# Editing a nanobody against a DUF192 protein

The target is a DUF192 domain-containing protein from Paracoccus.

Target sequence: MRGRIILGAWAVLAALVPPGARALDMACDPATAQIVTPEGKVINLAVEIADDFDERAHGLMGRKSLAPMSGMLFVYETPRPASFWMKNTLISLDMLFFDAAGVLRSVHPQARPLDLTPIAGAEPGDPHPERLLVLEIAGGEAARLGIGPGARLAHPAVPQDGAALPCR

Starting nanobody, numbered sequentially along the chain: QVKLQQSGGGLVQPGGSLRLSCAASESISNIHQWGWYRQAPGNQRELVATISFNGGTNYADSVKGRFTISRDNAKNTVYLQMNNLEPGDTAVYYCNLNLLVNSRAGDSYWGQGTQVTVSS

Folding the sequences together gives this model.
Amino acid sequence: MRGRIILGAWAVLAALVPPGARALDMACDPATAQIVTPEGKVINLAVEIADDFDERAHGLMGRKSLAPMSGMLFVYETPRPASFWMKNTLISLDMLFFDAAGVLRSVHPQARPLDLTPIAGAEPGDPHPERLLVLEIAGGEAARLGIGPGARLAHPAVPQDGAALPCR
Amino acid sequence: QVKLQQSGGGLVQPGGSLRLSCAASESISNIHQWGWYRQAPGNQRELVATISFNGGTNYADSVKGRFTISRDNAKNTVYLQMNNLEPGDTAVYYCNLNLLVNSRAGDSYWGQGTQVTVSS
């Protein structure tokens, strides 16, 4: 009677989550930003880091090109209501605004070169307008790669204790 | 932490006028740009007017000649004077402040919104 209960059968069904799904083999490399879409697509981007005031202030100014699958990850010391513009920026960019858990909250696609119209990372009335990380990639790449709100970033700059997609 | 406090707005008949105000809670020495935006139900938010640190203004074509953006730096306040209002001006109006001076990256703040309704 009791020896016929296969307890492992329930655990086996629960354990059918794909091994290595959203695995972080590359995501804890500071030079790689791993993005996982809500549908489970994994995208690895080569990134430069801008994590102090002078680096963030300069960003991609003066660059004449940015390769596909490449970008710059802006990292703040504390979450803030981030804003960007295209001052002295010669190439079209997509801007991806992540919260402190590494969740993509908004995408501004195809920001125009030299456009001085400010780009806010949050909408009016957003109860949580703060962003910790902003990823800039070549204009049009977010759409081509299927990256939109709800995507999760794995990177060592995301605070790991509260990360939606931890890496080690 | 900068907070923006909006005032003004309300119900007005076509051809009427309103003045919106938006005051920042702190003294601000590095303002790049004040802006007014509006959003009607079911529509995307659109730019209405901006005023830069150096006083340059920009207007959406739909409001040019009827609306005037201005500011009072001593009061940390931006205004939108809206004249000859039309039913198509009915929307929630949001003020915006961007602090981007000499930088790719800065901060952006929004007011809570003010309803403007133009109706006979």
């Amino acid at each position: 009677m009791r020896g016929r209960i296969i307890l492992g059968a329930w655990a086996v069904l629960a354990a059918l989550v794909p091994p290595g799904a959203r695995a972080l083999d590359m995501a804890c490399d500071p030079a790689t930003a791993q993005i996982v879409t809500p549908e489970g697509k994994v995208i690895n981007l080569a990134v430069e880091i801008a994590d102090d005031f002078d680096e963030r202030a300069h960003g991609l100014m003066g660059r004449k090109s940015l390769a596909p699958m490449s970008g710059m990850l802006f990292v703040y010391e504390t979450p803030r209501p981030a804003s960007f513009w295209m001052k002295n920026t010669l190439i079209s960019l997509d801007m991806l605004f992540f919260d402190a858990a590494g969740v993509l909250r908004s995408v501004h696609p195809q920001a125009r070169p030299l456009d001085l119209t400010p780009i806010a990372g949050a909408e009016p009335g957003d109860p949580h307008p703060e962003r910790l990380l902003v990823l800039e990639i070549a204009g049009g790449e977010a759409a081509r790669l299927g990256i939109g709100p709800g995507a999760r970033l794995a990177h060592p700059a995301v605070p790991q204790d509260g990360a939606a997609l931890p890496c080690r | 932490q900068v907070k923006l406090q909006q005032s003004g707005g309300g119900l007005v008949q076509p051809g009427g006028s309103l003045r919106l105000s938006c005051a920042a809670s702190e003294s601000i020495s590095n303002i790049h740009q004040w802006g007014w935006y509006r959003q009607a139900p079911g529509n995307q938010r659109e730019l209405v007017a901006t005023i830069s640190f150096n006083g340059g203004t920009n207007y959406a074509d739909s409001v040019k000649g009827r609306f005037t953006i201005s500011r009072d730096n001593a009061k940390n306040t931006v205004y939108l004077q809206m004249n000859n209002l039309e039913p198509g001006d009915t929307a929630v109006y949001y003020c915006n402040l961007n602090l981007l001076v000499n930088s790719r990256a800065g901060d952006s703040y929004w007011g809570q919104g003010t309803q403007v309704t133009v109706s006979s």

All structures and binding effects here are computed rather than measured, and they may be mistaken.

## Step 1: L100F

What does L100F, in the binder's CDR3, do to affinity for the target?

Result: It is predicted to raise it, and this design replaces the start as the reference. The leucine touches target S83, F84, W85 and P118, while the phenylalanine rests on W85. An aromatic ring may suit that tryptophan, though a hydrogen bond also appears between the binder's G106 backbone and target S83.

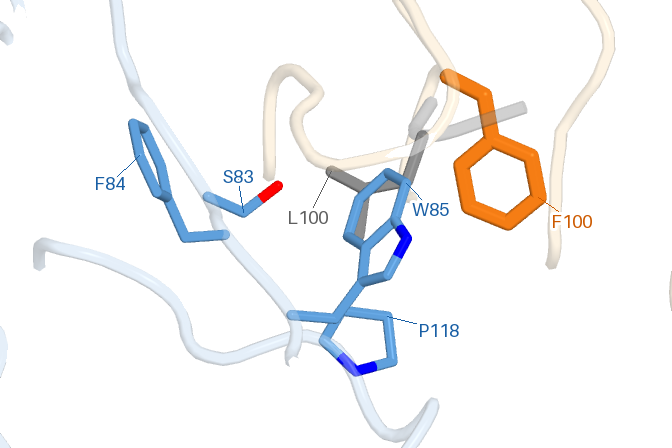
L100F beside target S83, F84, W85 and P118, with the old side chain gray, the new one orange and target residues blue. In every panel, a dashed line is a polar contact in that particular model; the text follows the consensus of the predictions, so the two can differ.

## Step 2: N98Q

What follows for target engagement from N98Q, in CDR3?

Result: Probably no change, so the reference stands. Glutamine, like the shorter asparagine, hydrogen-bonds to target S83 and touches P118. Either amide seems to serve.

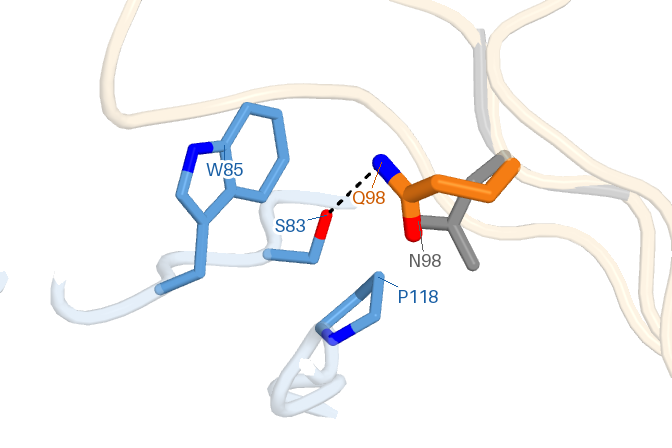
N98Q with target S83, W85 and P118.

## Step 3: R104K and S108R

How do R104K and S108R, both in CDR3, alter the interaction?

Result: The predicted interaction is greatly diminished, and both edits are dropped. In the reference, binder R104 forms a salt bridge with target E136, hydrogen-bonds to the W85 backbone and touches M61. Binder S108 pairs its backbone with target P81 and meets A120. The edited design has no reliable modelled pose, and neither edit can be singled out.

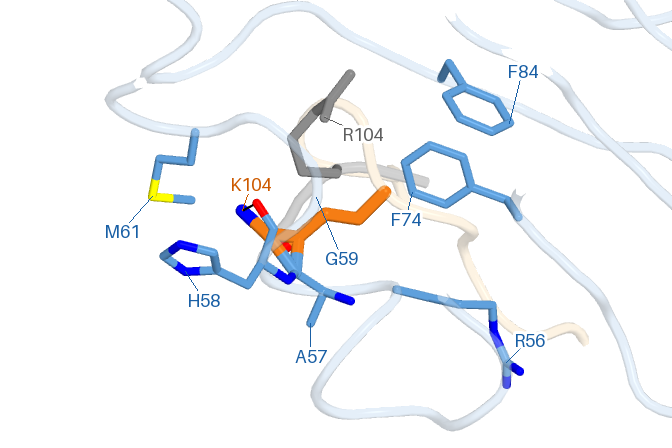
R104K with target R56, A57, M61, F74 and F84.

## Step 4: Q33V

Is Q33V, in CDR1, favourable or unfavourable for binding?

Result: Favourable, by prediction, and V33 joins the reference. Glutamine only grazes target P118, whereas valine nestles against both P118 and W85. A compact nonpolar side chain plausibly suits these rings better than a flexible amide.

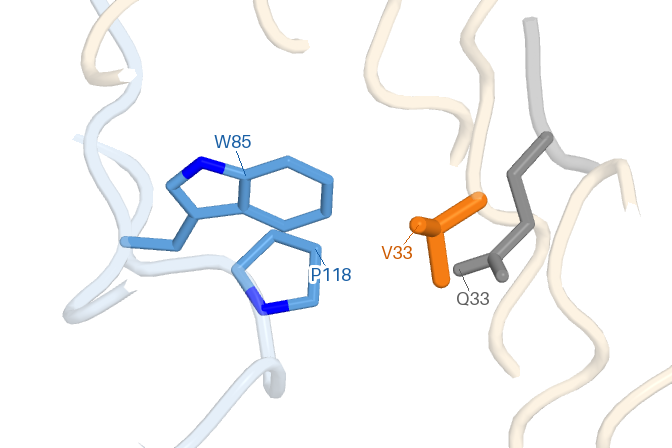
Q33V with target W85 and P118.

## Step 5: G106Y and Y109F

Do the CDR3 edits G106Y and Y109F bring stronger binding than the reference?

Result: No, predicted binding weakens sharply, and neither is kept. Binder G106 normally pairs its backbone with target S83, and binder Y109 lies against target P81. No dependable pose emerges after the edits. A tyrosine may not fit where glycine approaches so closely, but the loss of the Y109 hydroxyl is not tested separately.

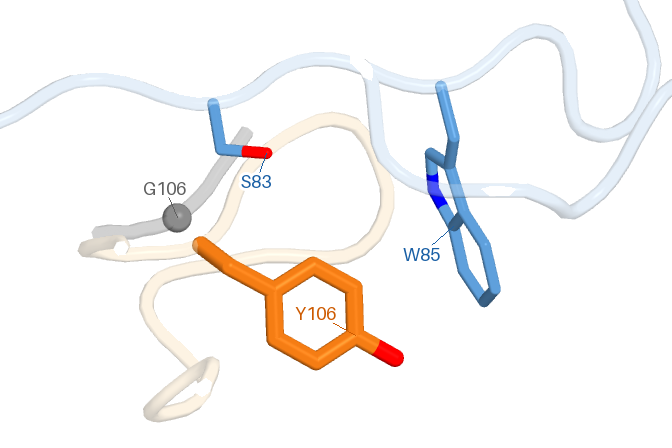
G106Y with target S83 and W85.

## Step 6: S108P

What does S108P do to affinity?

Result: It is predicted to lower it greatly, so serine stays. The model cannot place this binder with confidence. Proline lacks the backbone NH that serine can offer to the carbonyl of target P81, and it restricts the chain's shape, so it probably disrupts the backbone pairing.

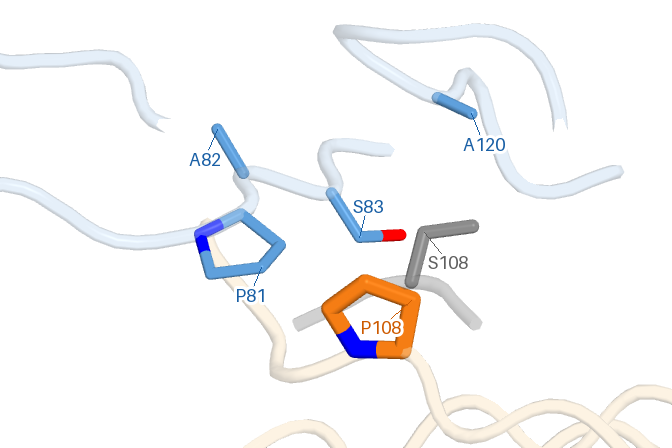
S108P with target P81, A82, S83 and A120.

## Step 7: N98H and S108Y

What consequence do N98H and S108Y have for engagement?

Result: Probably much weaker engagement, and the pair is discarded. Histidine keeps the hydrogen bond to target S83 and extends from P118 to I119 and A120. Tyrosine keeps the P81 pairing, spreads over target P81 to S83 and A120 to A122, and hydrogen-bonds to the A122 and P129 backbones.

Elsewhere, binder S103 leaves target M61 and binder Y109 leaves target P81. The larger residues may displace the loop, although the contacts do not clearly explain so large a loss.

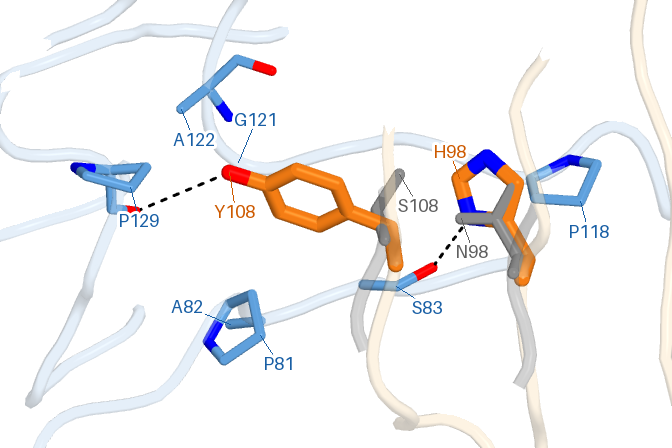
S108Y and N98H with target P81, S83, P118, A122 and P129.

## Step 8: R104M

How does R104M alter the interaction?

Result: The modelled interaction is diminished, so arginine is retained. Methionine still touches target A57 and M61, but the salt bridge to E136 and the hydrogen bonds to W85 disappear. This site appears to want arginine's charged, hydrogen-bonding tip as well as its nonpolar stem.

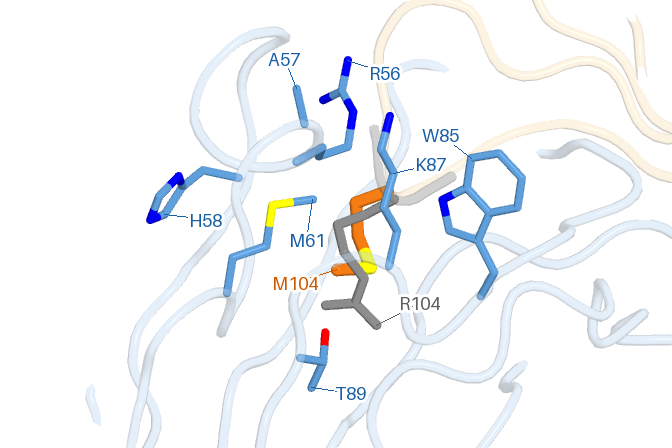
R104M with target A57, M61, W85 and T89.

## Step 9: F100L

Is F100L, which restores the original leucine, favourable or unfavourable?

Result: Neither; it looks neutral in the prediction, and F100 stays. Phenylalanine here touches target F84, W85 and P118, while leucine keeps only W85. The advantage from step 1 does not recur, perhaps because binder V33 now covers W85 and P118 too.

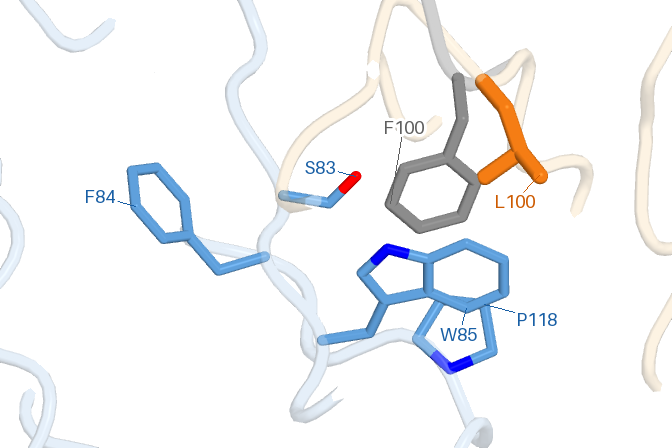
F100L with target S83, F84, W85 and P118.

## Step 10: V101L

Does V101L, in CDR3, bring stronger binding?

Result: No; predicted binding matches the reference, which keeps valine. Both side chains lean on target F53, and the longer one finds no new partner.

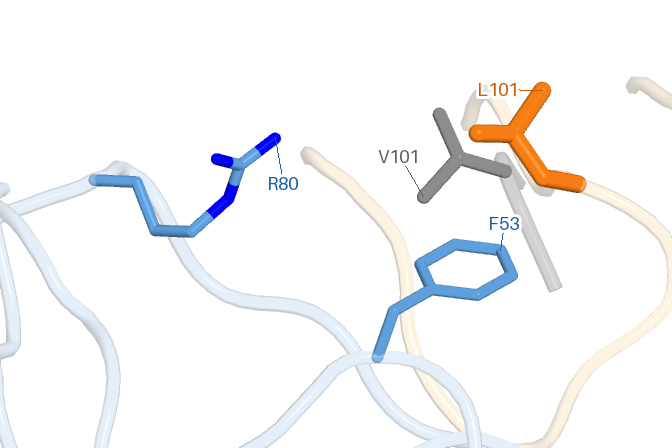
V101L with target F53 and R80.

## Step 11: S108G

What does S108G do to affinity?

Result: It is predicted to lower it, and the edit is set aside. Glycine preserves the backbone bond to target P81 but loses the contact with A120. That gap, or glycine's extra flexibility, may account for the decline.

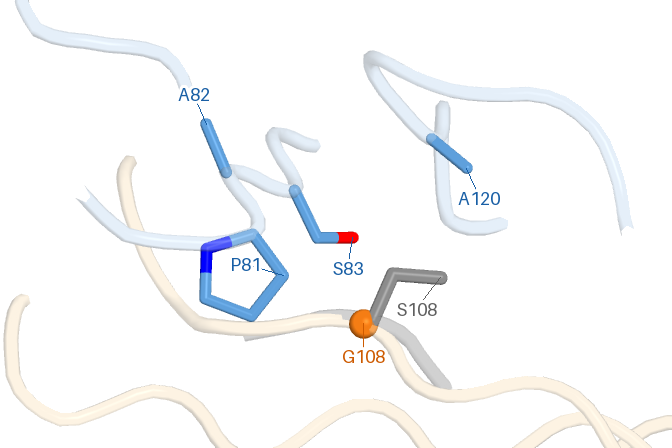
S108G with target P81, A82, S83 and A120.

## Step 12: A105E and D107L

What follows for engagement from A105E and D107L, both in CDR3?

Result: Probably stronger engagement, and both edits enter the reference. Alanine touches only target F84. Glutamate keeps that contact, adds a salt bridge with R56 and hydrogen-bonds to Y76. At binder position 107, leucine gives up aspartate's salt bridge with target R80 and lies against R80 and P81 instead.

Both changes make chemical sense, since arginine offers a charged tip and a nonpolar stem, but this step cannot divide the credit.

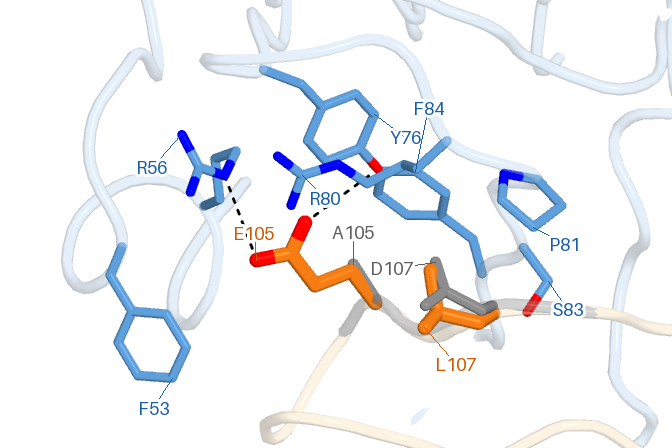
A105E and D107L with target R56, Y76, R80, P81 and F84.

## Step 13: S103G

How does S103G, in CDR3, alter the interaction?

Result: It leaves the predicted interaction essentially unaltered, and serine remains. The contact with target M61 goes, but the backbone hydrogen bond to W85 survives. New hydrogen bonds from binder N102 to target F53, and from binder R104 to target A57 and T89, may compensate.

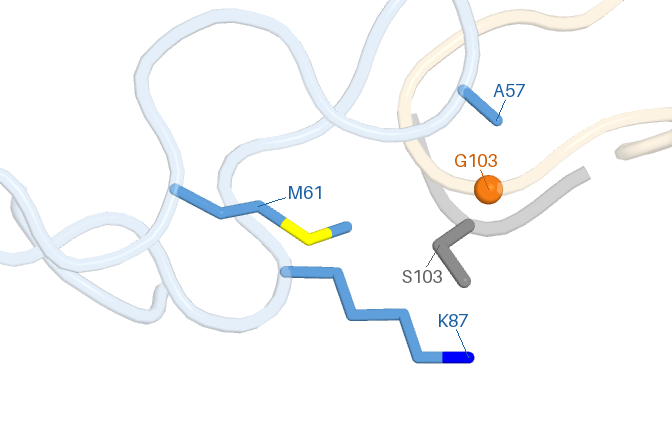
S103G with target A57, M61 and K87.

## Step 14: V33I and E105Y

Are V33I and E105Y together favourable or unfavourable?

Result: Strongly unfavourable in the model, so neither is adopted. Isoleucine keeps target P118 but loses W85. Tyrosine gives up the R56 salt bridge and the Y76 hydrogen bond, lying along target Y76, R80, A82 and F84 and hydrogen-bonding to R80.

Binder N102, S103 and R104 also lose contact with target F53, M61 and F84, respectively. Added bulk may shift the loop, but either edit could be responsible.

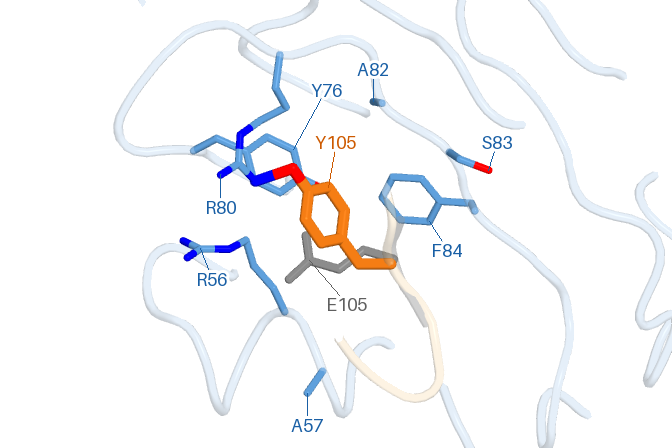
E105Y with target R56, Y76, R80, A82 and F84.

## Step 15: E105T

Does E105T bring stronger binding?

Result: No; computed binding is about level with the reference, and glutamate stays. Threonine holds on to target F84 while losing R56 and Y76. The salt bridge therefore seems dispensable. This hints that D107L contributes in step 12, although that edit is never tested alone.

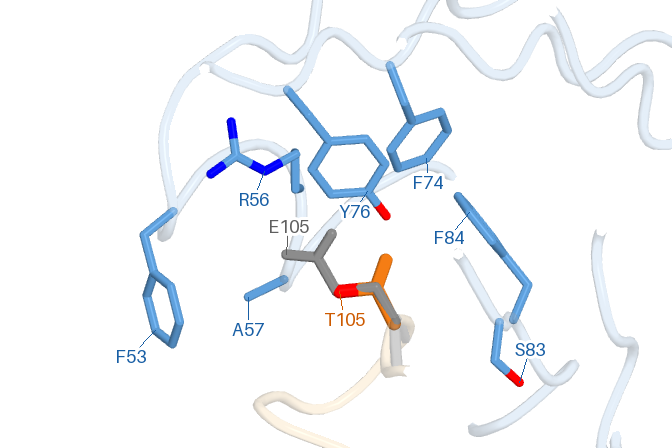
E105T with target R56, Y76 and F84.

## Step 16: V101I

What does V101I do to affinity?

Result: It is predicted to leave it unchanged, so valine is kept. In this reference valine only brushes target F53, and isoleucine just skims F53 and R80. The position appears peripheral.

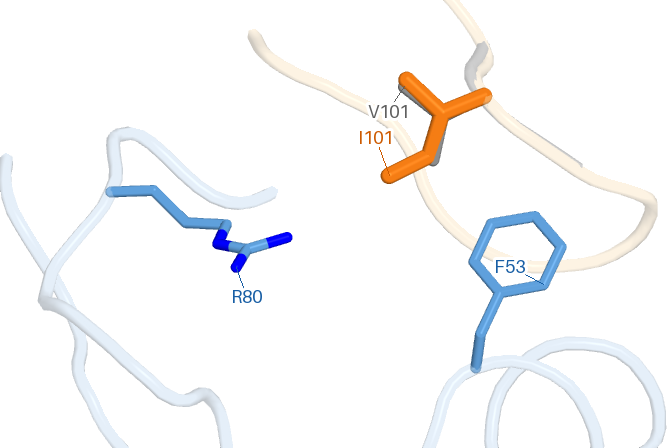
V101I with target F53 and R80.

## Step 17: S108V

What consequence does S108V have for engagement?

Result: Probably no change, and the reference holds. Valine preserves the backbone bond to target P81 and the A120 contact, and also touches S83. A small side chain seems sufficient here, with or without a hydroxyl.

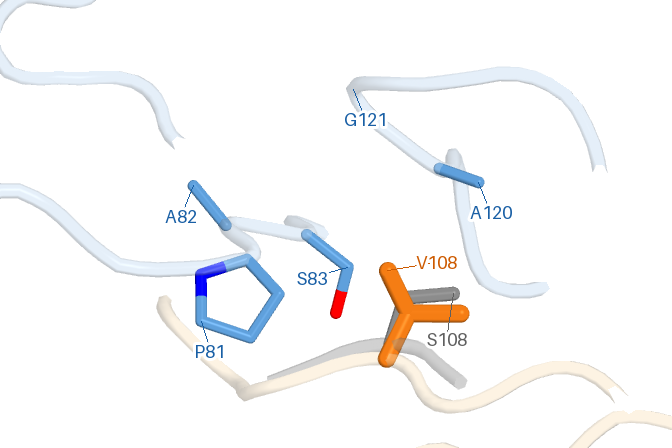
S108V with target P81, S83, A120 and G121.

## What this target wants from a binder

The best design is the reference from step 12, carrying Q33V, L100F, A105E and D107L. It is predicted to bind far better than the start, with a confidently modelled interface.

Final sequence: QVKLQQSGGGLVQPGGSLRLSCAASESISNIHVWGWYRQAPGNQRELVATISFNGGTNYADSVKGRFTISRDNAKNTVYLQMNNLEPGDTAVYYCNLNLFVNSREGLSYWGQGTQVTVSS

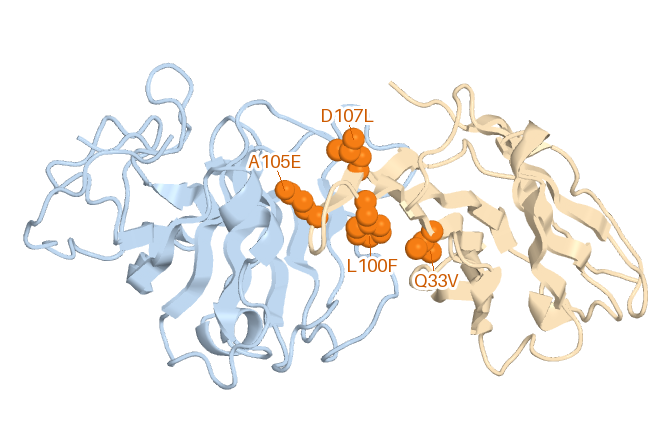
The final complex, with the target pale blue, the binder pale orange and side chains that differ from the start as orange spheres.

The predictions favour a CDR3 that pairs its backbone with the target's, joining binder R104, G106 and S108 to target W85, S83 and P81, respectively. They favour arginine at 104 to reach target E136, and a small side chain such as serine or valine at 108. Glycine at 106 is the cautious choice. The unedited framework residues R45, Y94 and W110 support the interface along target A120 to P124.

Against target W85 and P118, the models prefer valine at binder position 33, with phenylalanine or leucine at 100. Leucine at 107 works beside target R80 and P81 with either glutamate or threonine at 105. Position 98 accepts either amide for target S83, and positions 101 and 103 tolerate the modest changes tried.

The predictions argue against methionine at binder position 104 and against proline or glycine at 108. Bulky replacements at 105, 106 and 108 also call for caution: each appears only alongside another edit, but every such design fares far worse in the models, even when it gains contacts.